Student: The target is a DNA ligase from unclassified Caudoviricetes, possibly just one domain of it.

Target sequence: MNLFSIAKKKQTEEIVQDDNSRKIYELINRRRRQMLIHSIIYYRLDANIIDDTTFNVWGRELLDLQTKYPEISKMVPMYEAFKNWDATTGYDLPMTNNHDIEVAKMLIKYEEVKNEK

Starting nanobody, numbered sequentially along the chain: QVQLVESGGGLVQAGGSLRLSCAASGFDSDDELHWWYRQAPGKEREWVAAIFPVGGKTWYADSVKGRFTISRDNAKNTVYLQMNSLKPEDTAVYYCNVLEDILLGVPTTYWGQGTQVTVSA

Computed backbone of the complex, before any changes:
Amino acid sequence: MNLFSIAKKKQTEEIVQDDNSRKIYELINRRRRQMLIHSIIYYRLDANIIDDTTFNVWGRELLDLQTKYPEISKMVPMYEAFKNWDATTGYDLPMTNNHDIEVAKMLIKYEEVKNEK
Amino acid sequence: QVQLVESGGGLVQAGGSLRLSCAASGFDSDDELHWWYRQAPGKEREWVAAIFPVGGKTWYADSVKGRFTISRDNAKNTVYLQMNSLKPEDTAVYYCNVLEDILLGVPTTYWGQGTQVTVSA
Repeated sequence: MNLFSIAKKKQTEEIVQDDNSRKIYELINRRRRQMLIHSIIYYRLDANIIDDTTFNVWGRELLDLQTKYPEISKMVPMYEAFKNWDATTGYDLPMTNNHDIEVAKMLIKYEEVKNEK
Repeated sequence: QVQLVESGGGLVQAGGSLRLSCAASGFDSDDELHWWYRQAPGKEREWVAAIFPVGGKTWYADSVKGRFTISRDNAKNTVYLQMNSLKPEDTAVYYCNVLEDILLGVPTTYWGQGTQVTVSA
């Protein structure tokens, strides 16, 4: 675990002591990862494993959460990439991290496996 | 908190075998995707093998197909990579990885620290 990850973990523990704040933190984190990974799938890997309605609903929820809970939002990973999120497209997200690209490829493979007999 | 510990690496002569283990703790779900990847010095990471939660289906890179076998022991929360007919080209640090909560559409990813495999000619 690198120092950045350690610092994020300590900050999470300080802010999210109550259960509601923890749930908001985890939901923002989940939606950011969803927007990034599915944008990689769409723009870099020329594939799509969720429909546009699902992507748009998750994107709107992220915008609403970040707007309603700005202090929690600042503490969740990828704040700099998502601070100006407007729920339109993931085209400008930072899609070059090899780890994220490998996760995207694995999800595509998983969807293929689920659809086979 | 989830922890992954790889073990079983070492030095082996070409044609030999090793069995890597990835012991997982802190998981509370049967819905995990496990895979191994490796990285040799100066090279990019490459996927080696995966075992999927759906029916235990497996996937292998072409470079290891027929020589490596991935398996899971759910009672021990451990995934194995049996590596047979090893070649010098298999020399790398081997990492296990887990995607948790994949059915929620929100993969949580955990990485181990790696185990060195060195295959001498």

Tutor: Every structure and binding outcome here comes from a computer prediction, not a measurement.

Student: Does mutating the binder's tryptophan 35 to leucine in CDR1 and proline 53 to isoleucine in CDR2 make it a better binder?

Tutor: No, a worse one by prediction. Neither this mutant nor the starting design has a reliable placement on the target, so contacts cannot explain why. The start remains our baseline.

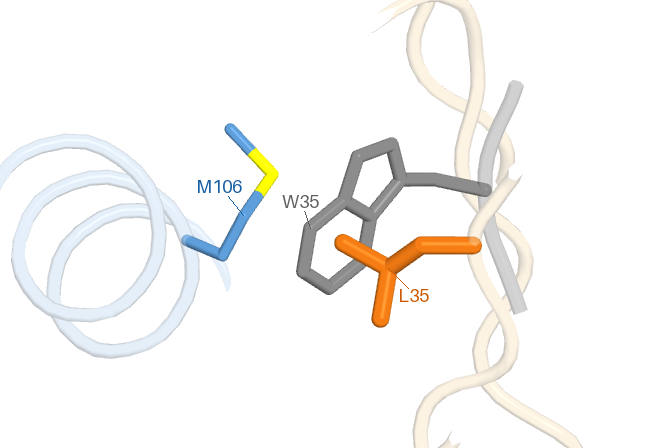
Tryptophan 35 to leucine near target Met106, with the old side chain gray, the new one orange and target residues blue. Here and below, any dashes link polar atoms that lie close in one sampled model; a bond that most other predictions lack is treated as absent in the text.

Student: Rank isoleucine 102 to glutamine plus valine 106 to leucine, both in CDR3, against the baseline. Which binds more strongly?

Tutor: The baseline is predicted to. One position becomes polar and the other bulkier, but the binding mode is still too uncertain to interpret.

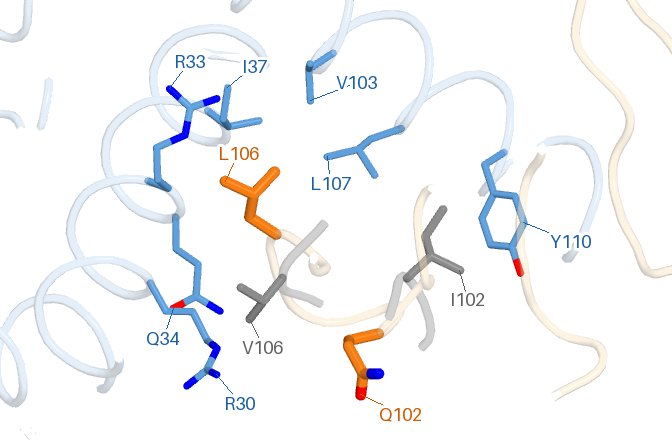
Valine 106 to leucine and isoleucine 102 to glutamine, with target residues including Arg30, Arg33 and Tyr110.

Student: Valine 54 to aspartate in CDR2 with proline 107 to aspartate in CDR3 would impair recognition of the target. True?

Tutor: Not true; recognition is predicted to improve, and this becomes the baseline. A credible pose appears, in which Asp54 hydrogen-bonds to target Tyr110 and Asp107 forms a salt bridge with target Arg33. Either carboxylate might help anchor the binder.

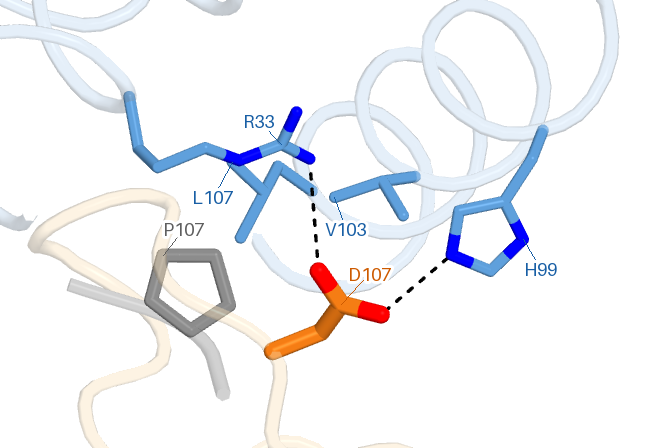
Proline 107 to aspartate, with target Arg33, His99, Val103 and Leu107.

Student: Do aspartate 107 to leucine and threonine 108 to aspartate, in CDR3, improve the binder?

Tutor: Yes, the model says so, and both are kept. Position 107 gives up its salt bridge, but the leucine nestles against target Gln34, Ile37 and Leu107 while its backbone hydrogen-bonds to target Arg33. Asp108 bonds to target His99, where threonine had no lasting contact. That partly greasy patch plausibly suits leucine, though the pose also shifts, so credit is hard to assign.

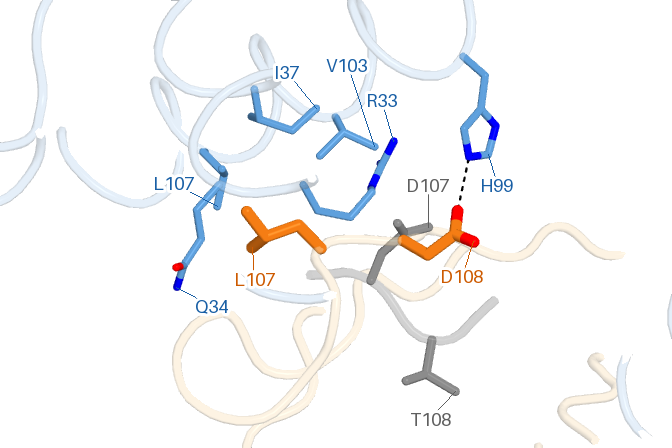
Aspartate 107 to leucine and threonine 108 to aspartate, with target residues including Arg33, Ile37 and His99.

Student: Which binds more strongly, the baseline or a mutant with aspartate 31 to serine in CDR1 and glycine 105 to phenylalanine in CDR3?

Tutor: The baseline, by prediction. Asp31 has no persistent contact and Gly105 only grazes target Arg30, yet the mutant loses any dependable pose. Perhaps the loop needs glycine's flexibility, but the contacts don't settle it.

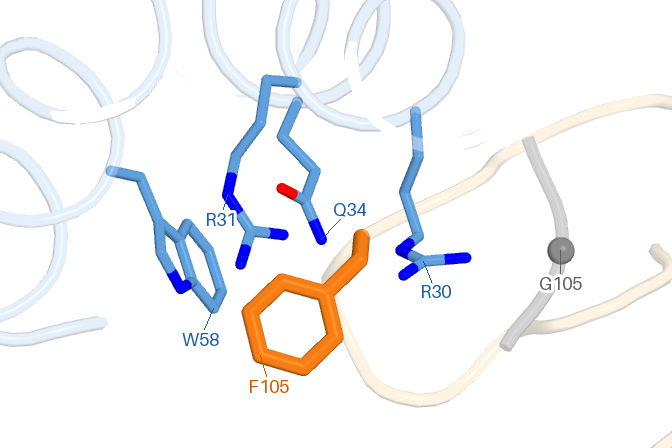
Glycine 105 to phenylalanine, overlaid on the earlier pose, with target Arg30, Arg31, Gln34 and Trp58.

Student: Lysine 57 to arginine in CDR2, with glycine 105 to phenylalanine and valine 106 to asparagine, would impair recognition. True?

Tutor: True, the prediction is worse, and the binder sits differently. Phe105 reaches target His38, Ile49, Ile50 and Trp58. Arg57 still touches target Val113 but loses lysine's hydrogen bonds to the target backbone. Asn106 lies against target Arg30, whereas valine touched target Asn29 and made a backbone bond to Arg33.

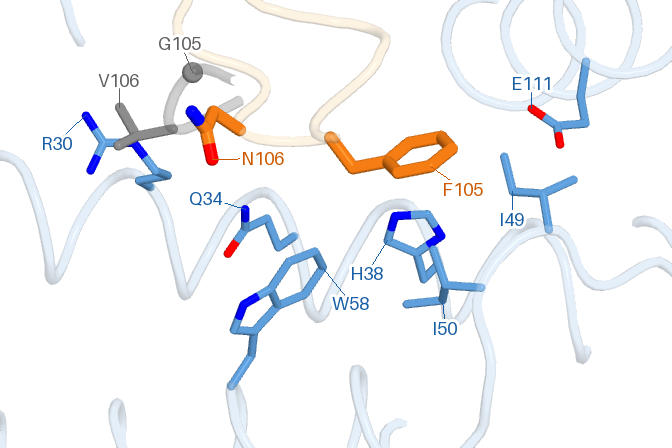
Glycine 105 to phenylalanine and valine 106 to asparagine, with the old binder overlaid on the new pose and target residues including Arg30, His38 and Trp58.

Student: Do lysine 57 to arginine and valine 106 to asparagine make a better binder alongside threonine 109 to aspartate in CDR3?

Tutor: Yes, they are predicted to, and all three carry forward. Arg57 again keeps only its contact with target Val113, while Asn106 now hydrogen-bonds to target Arg30. Thr109 rested against target His99, Val103 and Met106; Asp109 hydrogen-bonds to that histidine. As the pose shifts, framework Tyr37 and Glu44 bond to target His99 and Asn98. The contrast with the previous mutant points to keeping Gly105, adding Asp109, or both.

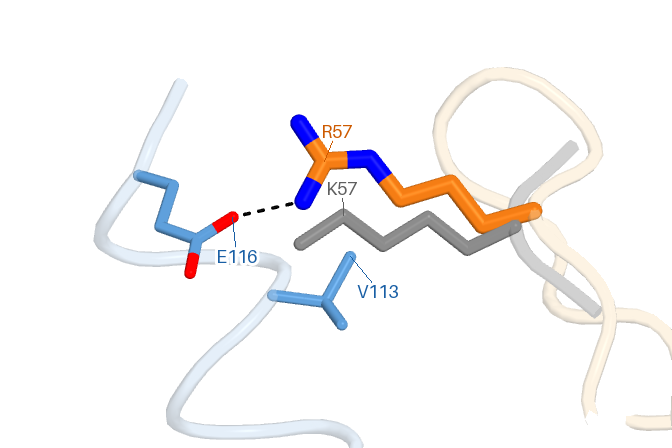
Lysine 57 to arginine, with the old binder overlaid on the new pose and target Val113 and Glu116.

Student: How does leucine 107 to aspartate plus aspartate 109 to glutamate rank against the baseline?

Tutor: The baseline is expected to bind far more strongly, and the mutant has no trustworthy pose. Leucine was lying against target Arg33, Gln34, Ile37 and Leu107, and burying a charge there could be costly. The longer glutamate might also disturb the bond to target His99.

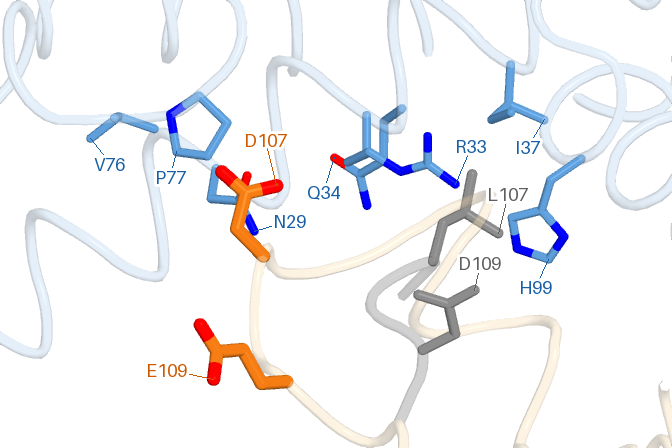
Leucine 107 to aspartate and aspartate 109 to glutamate, overlaid on the earlier pose, with target residues including Arg33, Ile37 and His99.

Student: Glycine 55 to isoleucine, in CDR2, would impair recognition. True?

Tutor: Not true; predicted recognition improves, giving a new baseline. Glycine made no consistent contact, whereas isoleucine leans on target Tyr110 and Val113, and neighboring Asp54 gains a hydrogen bond to that tyrosine. This lone mutation earns the credit, probably by covering exposed hydrophobic surface on the helix.

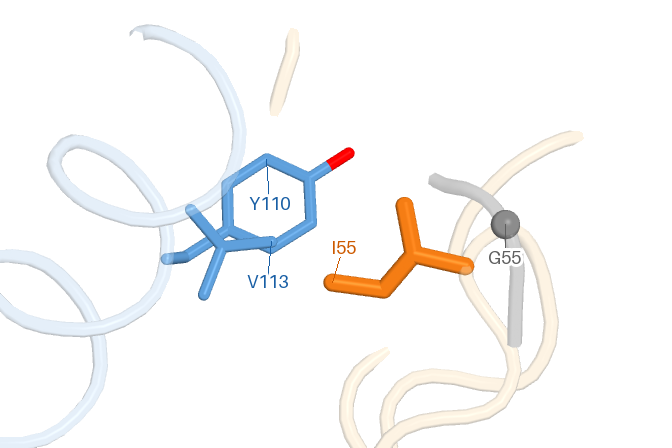
Glycine 55 to isoleucine, with target Tyr110 and Val113.

Student: Is the binder better with isoleucine 102 to glycine, leucine 103 to valine and aspartate 108 to histidine, all in CDR3?

Tutor: No, it is predicted to be worse. Position 102 makes only glancing contact either way. Val103 keeps leucine's contact with target Tyr110 and adds others, including a backbone bond to target His38. However, Asp108 had come to form a salt bridge with target Arg30, and histidine replaces it with simple contact and a hydrogen bond to target Asn29. Losing that charge pair may matter.

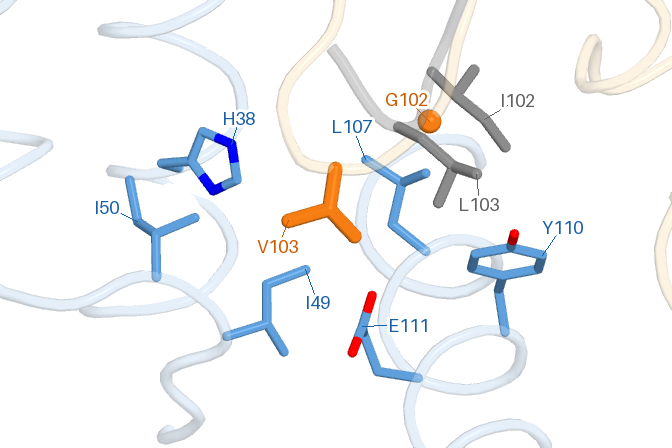
Leucine 103 to valine and isoleucine 102 to glycine, with the old binder overlaid on the new pose and target residues including His38, Leu107 and Tyr110.

Student: Rank the baseline against aspartate 54 to proline combined with leucine 99 to glycine and aspartate 108 to isoleucine in CDR3.

Tutor: The baseline binds much more strongly in the prediction. The mutant adopts another pose, with Pro54 against target Lys117 instead of bonding to Tyr110. Gly99 loses leucine's contact with target Val103, and Ile108 lets go of target Arg30. Any of these losses could be responsible.

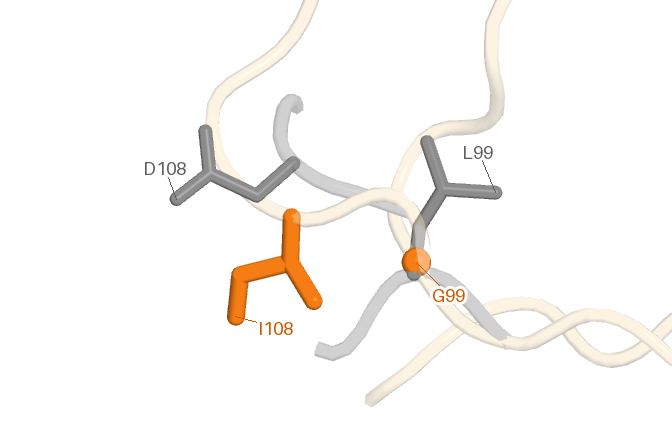
Aspartate 108 to isoleucine and leucine 99 to glycine, with the old binder overlaid on the new pose and no target residue near enough to draw.

Student: Aspartate 31 to serine with leucine 103 to glutamate would impair recognition. True?

Tutor: Not true; the model favors this mutant, and it becomes the baseline. Glu103 preserves leucine's contact with target Tyr110, adds a hydrogen bond to it and forms a salt bridge with target Lys114. Ser31 merely brushes that tyrosine. Glutamate looks the likelier contributor, though it isn't tested alone.

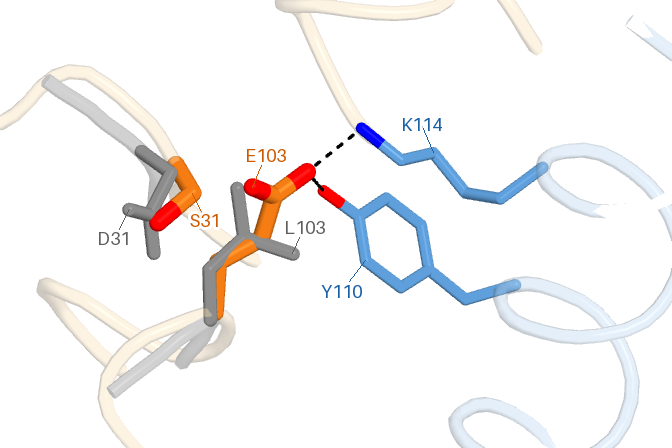
Leucine 103 to glutamate and aspartate 31 to serine, with target Tyr110 and Lys114.

Student: Do glutamate 100 to glycine in CDR3 and glycine 105 to phenylalanine make a better binder?

Tutor: No, a worse one, as computed. Position 100 has no stable contact before or after. Phe105 retains glycine's backbone bond to target Gln34 and adds contact with target Trp58. The contacts don't explain the decline; altered loop flexibility is one possibility.

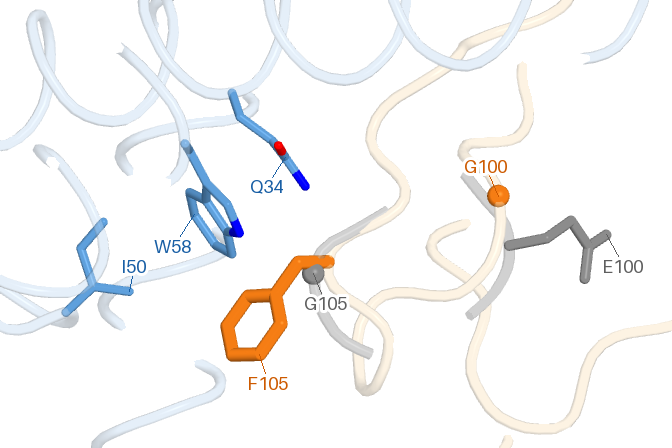
Glycine 105 to phenylalanine and glutamate 100 to glycine, with target Gln34, Ile50 and Trp58.

Student: Which is stronger, the baseline or tryptophan 35 to arginine plus glutamate 103 to lysine?

Tutor: The baseline, by a wide predicted margin. Trp35 spreads across target His99, Glu102, Val103 and Met106, a surface arginine only skims. Lys103 loses the bonds to target Tyr110 and Lys114, and may be repelled by the latter. Framework bonds to target Asn98 and Glu102 also disappear.

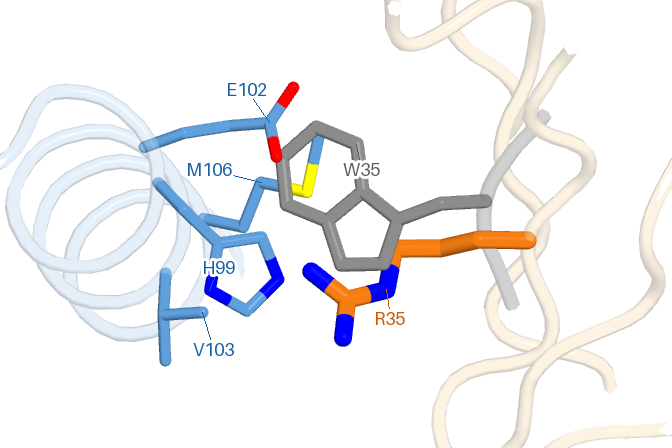
Tryptophan 35 to arginine, with target His99, Glu102, Val103 and Met106.

Student: Aspartate 30 to serine in CDR1, leucine 99 to valine and glycine 105 to phenylalanine would impair recognition. True?

Tutor: True, according to the prediction. Position 30 stays out of regular contact, and the shorter Val99 scarcely reaches target Val103. Phe105 adds contact with target His38, Ile49, Ile50 and Trp58, but Asn106 loses its bond to target Arg30, and Asp109 comes close to the like-charged target Asp100. Extra contact evidently doesn't guarantee improvement.

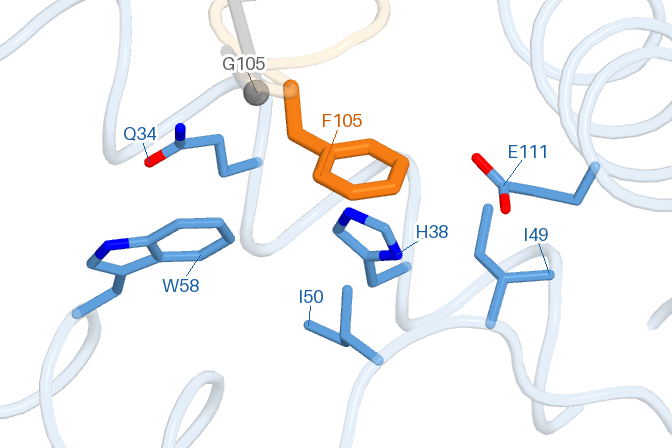
Glycine 105 to phenylalanine, with target residues including Gln34, His38, Ile50 and Trp58.

Student: Does leucine 107 to proline improve the binder?

Tutor: No, it is predicted to be much worse. Proline keeps the backbone bond to target Arg33 and contact with Ile37, but no longer reaches target Gln34 or Leu107. The binder's Glu103 also loses its hold on target Tyr110 and Lys114. This suggests that the short, rigid ring both underfills the site and reshapes CDR3.

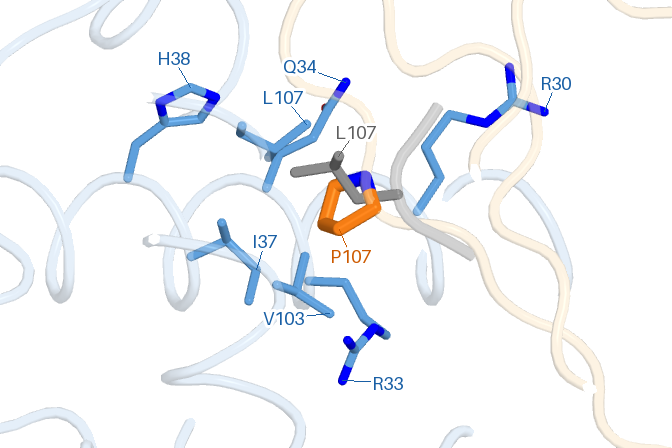
Leucine 107 to proline, with target residues including Arg33, Gln34, Ile37 and Leu107.

Student: Rank alanine 50 to isoleucine in CDR2 plus leucine 107 to methionine against the baseline.

Tutor: Neither leads; they look equivalent in the prediction, so the baseline stays. Ile50 presses against target Met106, which alanine hardly reached. Met107 preserves leucine's contacts and extends to target His38. Another flexible hydrophobic side chain seems acceptable here, although the two mutations could offset each other.

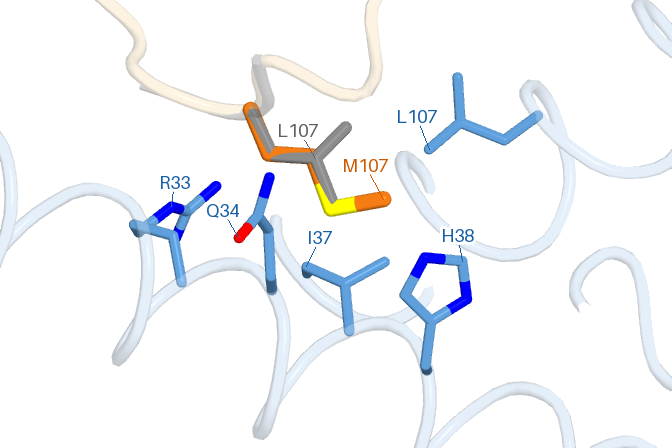
Leucine 107 to methionine, with target Arg33, Gln34, Ile37, His38 and Leu107.

Student: Which design is best overall?

Tutor: The current baseline, predicted to bind far better than the start, with a confidently modelled interface. It carries Ser31, Asp54, Ile55, Arg57, Glu103, Asn106, Leu107, Asp108 and Asp109.

Final sequence: QVQLVESGGGLVQAGGSLRLSCAASGFDSDSELHWWYRQAPGKEREWVAAIFPDIGRTWYADSVKGRFTISRDNAKNTVYLQMNSLKPEDTAVYYCNVLEDIELGNLDDYWGQGTQVTVSA

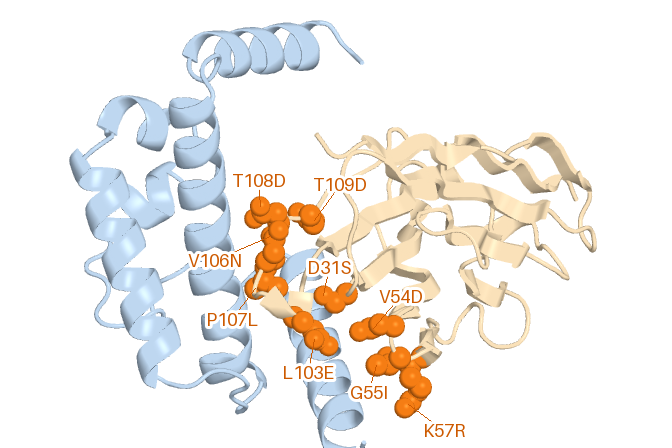
The final complex, with the target pale blue, the binder pale orange and side chains differing from the start as orange spheres.

Student: What does this target want from a binder?

Tutor: The predictions favor hydrophobic cover over its helices, bordered by acidic and polar groups. The clearest evidence is for isoleucine at binder position 55, against target Tyr110 and Val113, and leucine or perhaps methionine at 107, against target Gln34, Ile37 and Leu107. The binder's Trp35 and Leu99 cover target Val103, while its Trp35, Phe52 and Trp59 meet target Met106.

Around these, the favored design pairs Glu103 with target Lys114, Asp108 with target Arg30, and Asp109 with target Arg33 and His99. Asp54 hydrogen-bonds to target Tyr110, and Asn106 to target Arg30. These arrive in combinations, so their individual worth is less certain.

The predictions argue against proline at binder position 107. More tentatively, they disfavor returning aspartate there, placing positive charges at 35 and 103, or removing the acid at 108. They also favor keeping Gly105: every mutant with phenylalanine there fares worse, though always alongside other mutations.